The starting design was a 117-residue nanobody modelled against the response regulator rcp1 from Cytophagales. Every structure and every effect on binding described here came from computational prediction, not from measurement.

Target sequence: MKQIIYLVDDDEDDCYLAQRALHPEANCDFSVFSDGHALINYLVTHPAAPLPTLVLLDLNMPLLNGFETLRMLKANPEWATIPVVILTTSDHPDDRTRSYALGADAFLTKPADYRSLNEVLASVSNCWRSVLEQSHNV

Starting nanobody, numbered sequentially rather than by an antibody scheme: QWQLVESGGGLVQAGGSLRLSCTASGFTVSTEAMGWYRQTAGNEREWVAFIYPGDITYYADSVKGRFTISRDNAKNTVYLQMNSLKPEDTAVYYCAASRDDSGSTSWGQGTPVTVSS

The two are predicted to dock like this:
Amino acid sequence: MKQIIYLVDDDEDDCYLAQRALHPEANCDFSVFSDGHALINYLVTHPAAPLPTLVLLDLNMPLLNGFETLRMLKANPEWATIPVVILTTSDHPDDRTRSYALGADAFLTKPADYRSLNEVLASVSNCWRSVLEQSHNV
Amino acid sequence: QWQLVESGGGLVQAGGSLRLSCTASGFTVSTEAMGWYRQTAGNEREWVAFIYPGDITYYADSVKGRFTISRDNAKNTVYLQMNSLKPEDTAVYYCAASRDDSGSTSWGQGTPVTVSS
């Protein structure tokens, strides 16, 4: 089944690293939105497009933060079934609790380095491979 | 050049109503995500209400059921009807347009609203 992944994050470096780490042979579509308004605007203007199979959502964004974006997604009956994984630098217990109360499916803390970020991404989607699974030897 | 001009702010007693207007120039309000933020002294701007293409609307929990956002495409104007106002609604209200292709936001100059108890 084709995976359609949306990353909602204003950090250009994290977006670039996630794009770069995609498994080259995976059957995946990957799109990046720089804030919550961009995501919502895209969903409302493309009603015939297939919904994402996963949204990776940062909490700490300017303008429309991740909590408000999550609330908007879950308030719309057409979008409420979209799986949402929070992927954020925050490790505050209040942010985790609030995210789950708003309907997040998982809460993951962003690591600082690329290899650790790859492992976190691989844990939520087959679009990324674990570094251990990327053996160079047959 | 994108410009947003707010009007309609002022002083009102608690329980009263105001209607804010935001007239746009340089772009068409029907094709952009538009809405309202508010700011109190010493705090960051907080989201209030937004209207997206197709008249899809969202409200912050603190204003839901009391505020209504709408759009008049002929006047290129977005409105915020504020009913049942409370003292905690006192703020400077900013009109915003969020550009979907650049990730940037255009802001108005703000219109102050004061709700007396």
């Amino acid at each position: 089944m084709k995976q359609i992944i949306y990353l909602v994050d204003d950090d250009e470096d994290d977006c670039y690293l996630a794009q770069r780490a995609l498994h080259p042979e995976a059957n995946c579509d990957f799109s990046v939105f720089s804030d919550g308004h961009a995501l919502i605007n895209y969903l409302v203007t493309h009603p015939a497009a297939p919904l994402p199979t996963l949204v990776l959502l940062d909490l700490n964004m300017p303008l429309l933060n991740g909590f408000e974006t999550l609330r908007m997604l879950k308030a719309n009956p057409e979008w409420a079934t979209i799986p949402v994984v929070i992927l954020t630098t925050s490790d505050h217990p209040d942010d985790r609790t609030r995210s789950y109360a708003l309907g997040a499916d998982a809460f993951l803390t962003k690591p600082a380095d690329y290899r650790s970020l790859n492992e976190v991404l691989a844990s939520v989607s087959n679009c990324w491979r674990s570094v251990l699974e990327q053996s160079h030897n047959v | 050049q994108w410009q947003l001009v707010e009007s309609g702010g002022g002083l009102v007693q608690a329980g009263g109503s105001l209607r804010l207007s935001c007239t746009a120039s340089g772009f068409t309000v029907s094709t952009e995500a538009m809405g309202w933020y508010r700011q109190t002294a010493g705090n960051e701007r907080e989201w209030v209400a937004f209207i997206y293409p197709g008249d899809i609307t969202y409200y912050a929990d603190s204003v839901k059921g009391r505020f209504t956002i709408s759009r008049d495409n002929a006047k290129n104007t977005v409105y915020l009807q504020m009913n049942s106002l409370k003292p905690e609604d006192t703020a400077v209200y900013y009109c915003a347009a969020s550009r979907d292709d650049s990730g940037s936001t255009s802001w108005g100059q703000g219109t102050p609203v004061t709700v007396s108890s």

The nanobody lay across the target's helical stretches H37–T45 and E68–M72 and their neighboring loops. Target H37 was the hub, hydrogen-bonded to binder Y37 and Y52 and flanked by binder F50 and S98. The framework supplied much of the remaining surface: W47 covered target L64, E68 and M72, W107 leaned on target L63, and D61 formed a salt bridge with target R71. Each mutant was made from the best design so far, the incumbent, and compared with it.

The first mutation was Y52G, in CDR2, where the tyrosine hydrogen-bonded to target H37 and also lay against I40, N41 and V44. The mutant ranked worse and was set aside. It could not be placed on the target with confidence, but removing the whole side chain probably cost both a polar anchor and a broad packing surface.

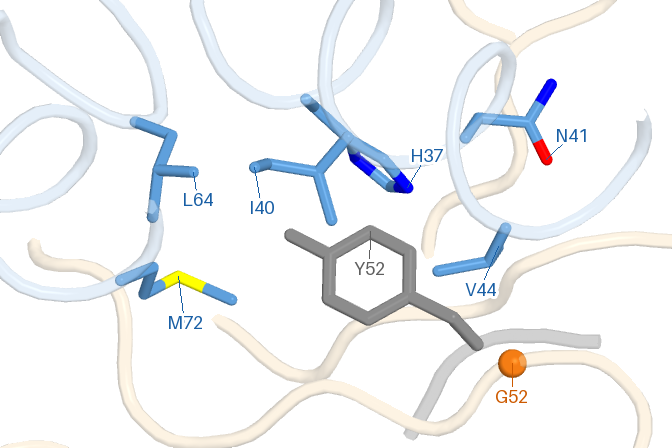
Y52G near target H37, I40, N41 and V44, with the old side chain in gray, the new residue in orange and the target's residues in blue. These views use one predicted model apiece and draw its polar contacts as dashes; the text counts only contacts that most of the models share.

Y58V changed another CDR2 tyrosine, which rested against target M72 and hydrogen-bonded to its backbone. This was predicted to impair binding, so the starting design remained the incumbent. No reliable model of the complex emerged, though valine plausibly lacked the reach to replace tyrosine, and its side chain cannot form a hydrogen bond.

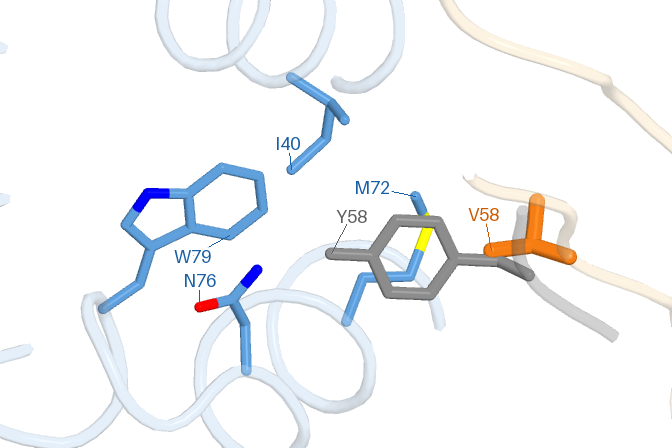
Y58V beside target I40, M72, N76 and W79.

Nearby in CDR2, I56L replaced an isoleucine that touched target V44. The mutant ranked better and became the incumbent. Leucine settled against target W79 instead. The two side chains are the same size but branch at different points, so the gain likely came from a shape better suited to meeting the tryptophan ring.

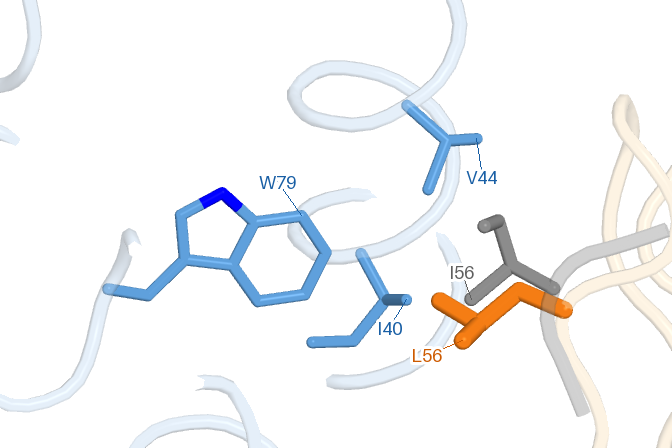
I56L among target I40, V44 and W79.

With L56 in place, Y58T exchanged the tyrosine bonded to the backbone of target M72 for threonine. Predicted affinity was far lower, and the mutation was dropped. The binding arrangement was too uncertain to interpret. Threonine does carry a hydroxyl, but presumably held it too close to the binder's backbone to span the gap.

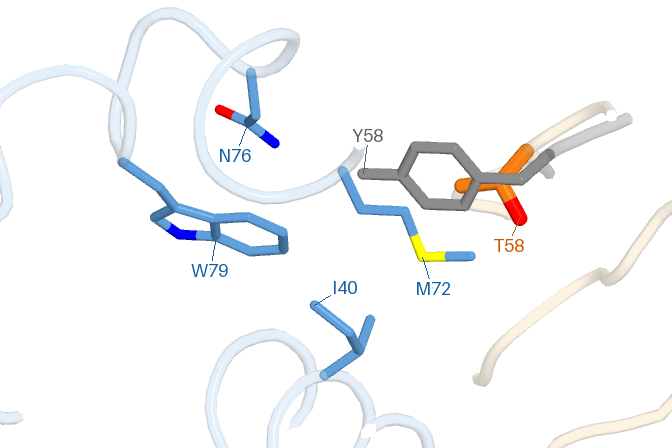
Y58T with target I40, M72, N76 and W79.

In CDR3, T105Y altered a threonine that only grazed target L63. The mutant ranked far better and took over as the incumbent. The tyrosine hydrogen-bonded to target D35 and nestled against D35, H37 and L63. Its ring probably filled underused space while presenting a hydroxyl to the aspartate, a good hydrogen-bond acceptor.

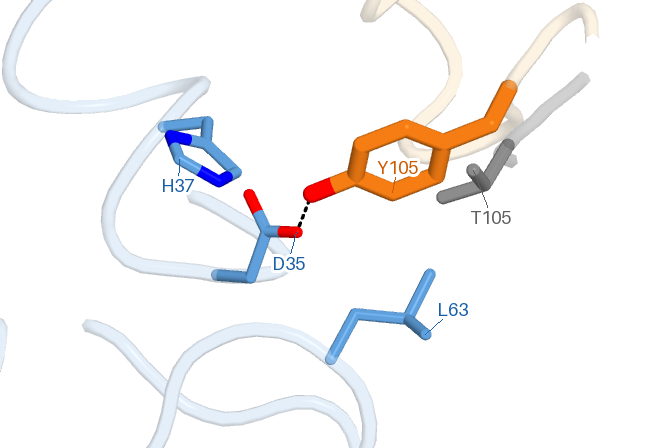
T105Y beside target D35, H37 and L63.

On the design carrying L56 and Y105, Y58L put leucine in place of the tyrosine that met target M72. It was computed to be strongly unfavorable and was not kept. There was no trustworthy pose to inspect, but the result suggested that hydrophobic bulk alone could not do the tyrosine's job.

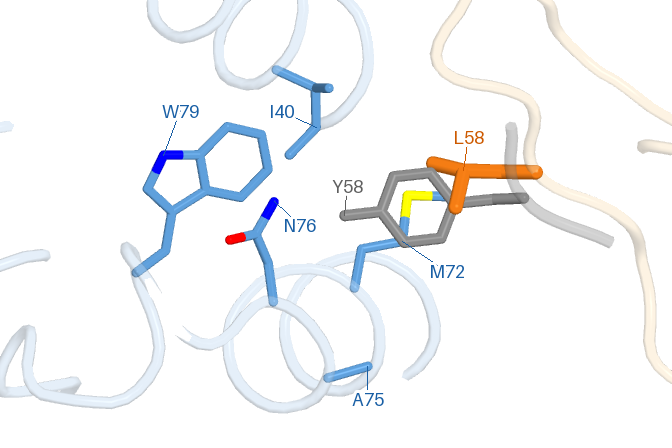
Y58L near target I40, M72, A75, N76 and W79.

G103A added a methyl group to a CDR3 glycine that brushed target S34. Predicted binding was essentially unchanged, and the incumbent kept its glycine. Alanine made no consistent contact with the target, as might be expected of a position on the rim of the interface.

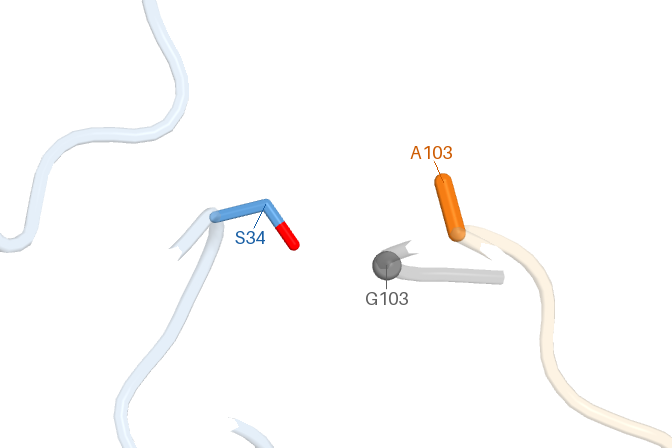
G103A next to target S34.

Y58V was then made on this incumbent, where the tyrosine still lay against target M72 and bonded to its backbone. The mutant ranked far worse and was discarded. Its placement was again uncertain, and the contacts gained at binder positions 56 and 105 apparently could not compensate for the missing tyrosine.

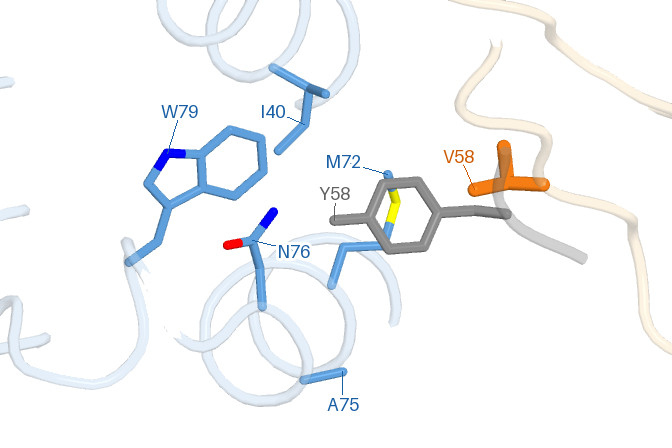
Y58V among target I40, M72, A75, N76 and W79.

Y52F removed just the hydroxyl from the tyrosine that hydrogen-bonded to target H37 and pressed against H37, I40 and N41. The mutation was predicted to impair binding severely, so tyrosine stayed. Phenylalanine preserved the ring contacts but not the hydrogen bond. Elsewhere, binder Y37 lost its bonds to target H37 and the L63 backbone, and binder P53 lost touch with target N41. The hydroxyl may therefore have helped hold the wider interface in register.

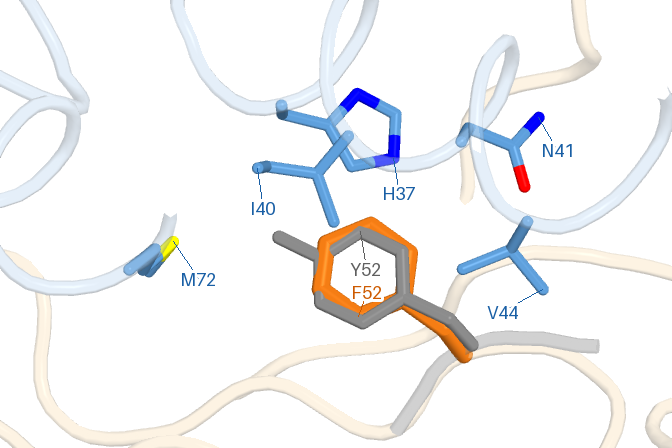
Y52F with target H37, I40, N41, V44 and M72.

S98Y enlarged a CDR3 serine that sat against target H37. This was computed to be favorable, and Y98 joined L56 and Y105 in the incumbent. The new ring lay on target A38 and N41, while binder W47 gained contact with target H37 and binder P53 parted from target N41. Covering more of the helix with a broad side chain was the likely benefit.

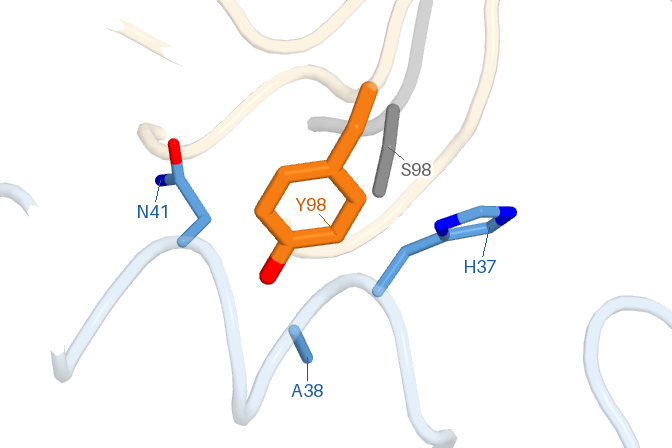
S98Y beside target H37, A38 and N41.

Back in CDR2, F50I replaced a phenylalanine that rested on target H37. Predicted affinity fell sharply, and the incumbent stood. Isoleucine still touched H37, but its neighbors changed: binder Y52 traded packing on target H37 for V44, binder Y37 lost its bond to the target L63 backbone, and binder Y105 no longer packed against target D35. A flat ring may have seated the histidine in a way that a branched side chain could not.

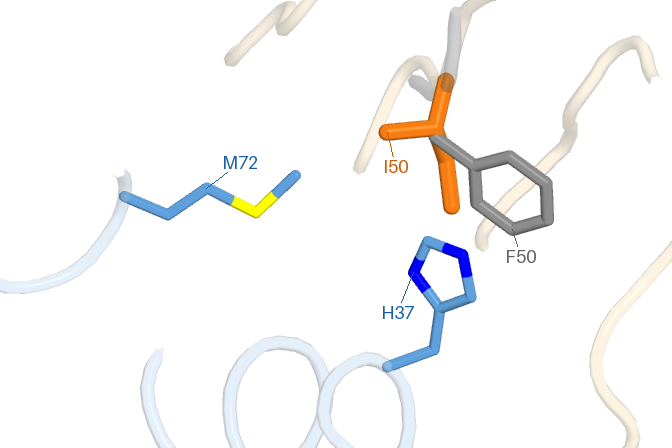
F50I near target H37 and M72.

F50Q put a polar side chain in place of the same ring beside target H37. The mutant ranked worse and was left behind. Glutamine kept the contact and added a hydrogen bond to H37, but binder Y37 lost its bond to the target L63 backbone and binder Y98 left target N41. The extra bond seemingly did not repay the loss of aromatic packing.

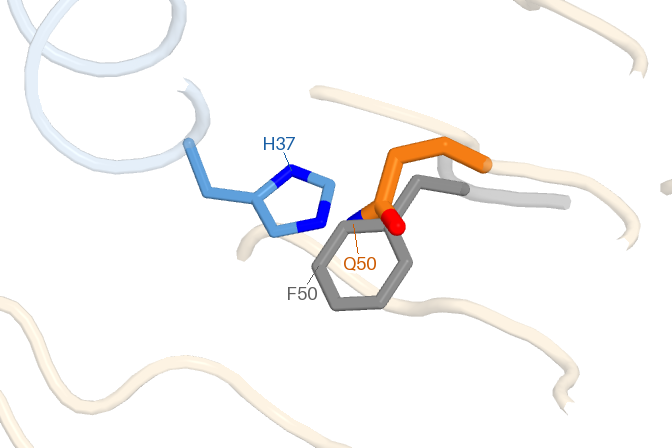
F50Q next to target H37.

Y52F was repeated with Y98 present, again at a tyrosine that bonded to target H37 and also touched I40 and N41. It ranked far worse and was rejected. The ring kept its partners, binder Y105 gained a hydrogen bond to target H37, and binder W47 lost contact with that histidine. These side effects differed from those of the earlier Y52F mutant, which pointed to the missing hydroxyl bond as the shared cause.

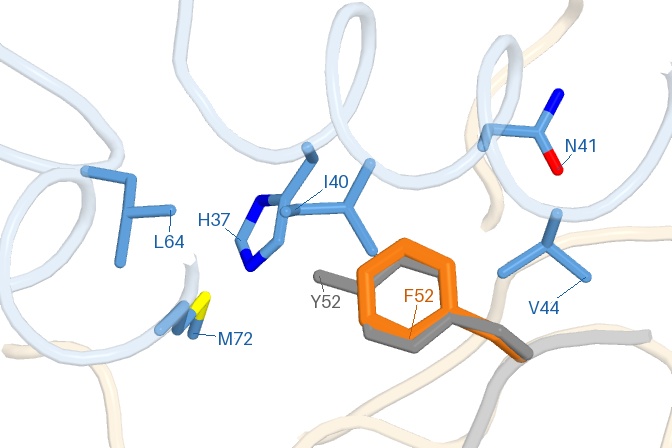
Y52F among target H37, I40, N41, V44, L64 and M72.

Y58L was also made on this background, replacing the tyrosine that packed against target M72 and bonded to its backbone. Predicted affinity was much lower, leaving the incumbent unchanged. This time the contacts could be read: leucine touched M72 without the hydrogen bond, and binder W47 came away from target H37. Simply reaching the methionine appeared to be insufficient.

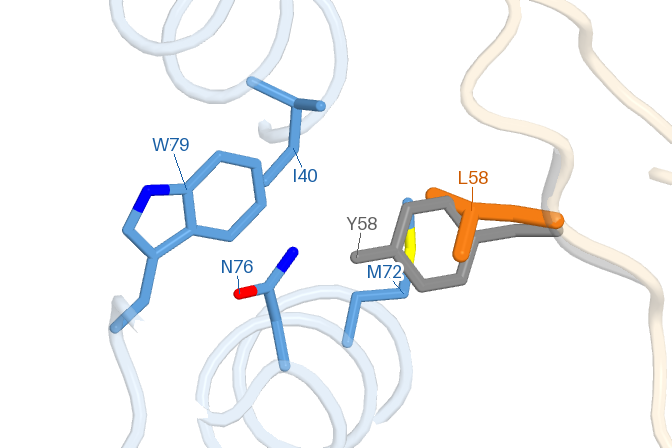
Y58L beside target I40, M72, N76 and W79.

Y58V placed a shorter side chain at that same contact with target M72. The mutation was computed to be unfavorable and was not carried forward. Valine also touched M72 without bonding to its backbone, consistent with a need for tyrosine's ring and distant hydroxyl. The contacts did not clearly explain why valine cost less here than on the previous incumbent.

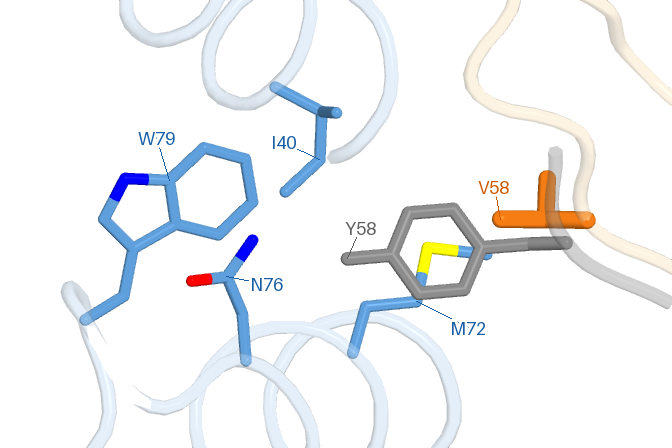
Y58V with target I40, M72, N76 and W79.

Y105H put a smaller ring where tyrosine hydrogen-bonded to target D35 and lay against D35, H37 and L63. The mutant ranked worse, so Y105 remained. Histidine still touched target H37 and L63 and formed a hydrogen bond to H37, but it lost D35. Binder W47 also left target H37, and binder Y98 and D100 lost their hold on target N41. The shorter reach to D35 was a plausible cause, although those other losses may have contributed.

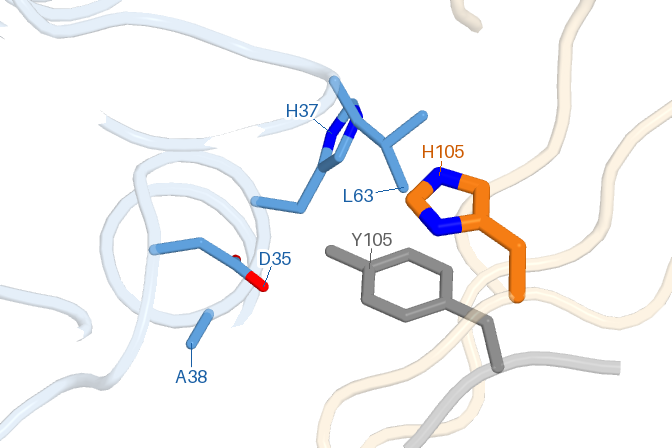
Y105H near target D35, H37, A38 and L63.

The best design overall carried I56L, S98Y and T105Y. It ranked far better than the start, and its interface was predicted with moderate confidence.

Final nanobody: QWQLVESGGGLVQAGGSLRLSCTASGFTVSTEAMGWYRQTAGNEREWVAFIYPGDLTYYADSVKGRFTISRDNAKNTVYLQMNSLKPEDTAVYYCAAYRDDSGSYSWGQGTPVTVSS

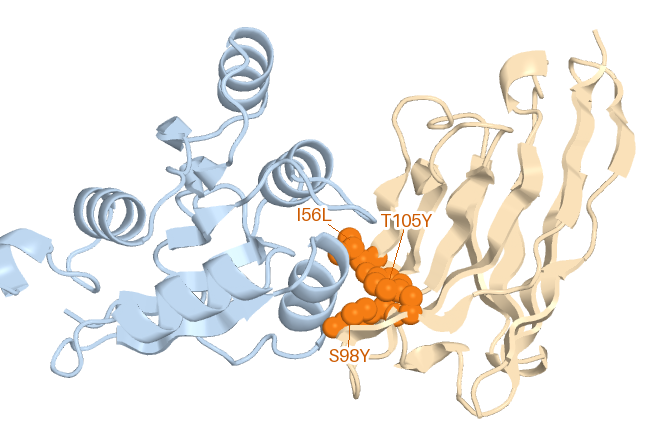
The whole final complex, with the target in pale blue, the binder in pale orange and the side chains changed by I56L, S98Y and T105Y as orange spheres.

Taken together, the predictions favored a binder that surrounded target H37 with aromatic side chains and placed tyrosine hydroxyls on specific partners. Binder position 52 called for tyrosine to bond to target H37, position 58 for tyrosine to reach the target M72 backbone, and position 105 for tyrosine to engage target D35. Phenylalanine was preferred at 50 against target H37, leucine at 56 against target W79, and tyrosine at 98 over target A38 and N41. Binder framework residues Y37, W47, D61 and W107 also carried the modelled interface, though none was varied, while alanine at 103 made little difference.

The changes to avoid, by these predictions, were removing the hydroxyl or the whole side chain at 52, putting valine, leucine or threonine at 58, trading the ring at 50 for isoleucine or glutamine, and shortening 105 to histidine. A new hydrogen bond to target H37 did not rescue any mutant that had given up one of these preferred residues.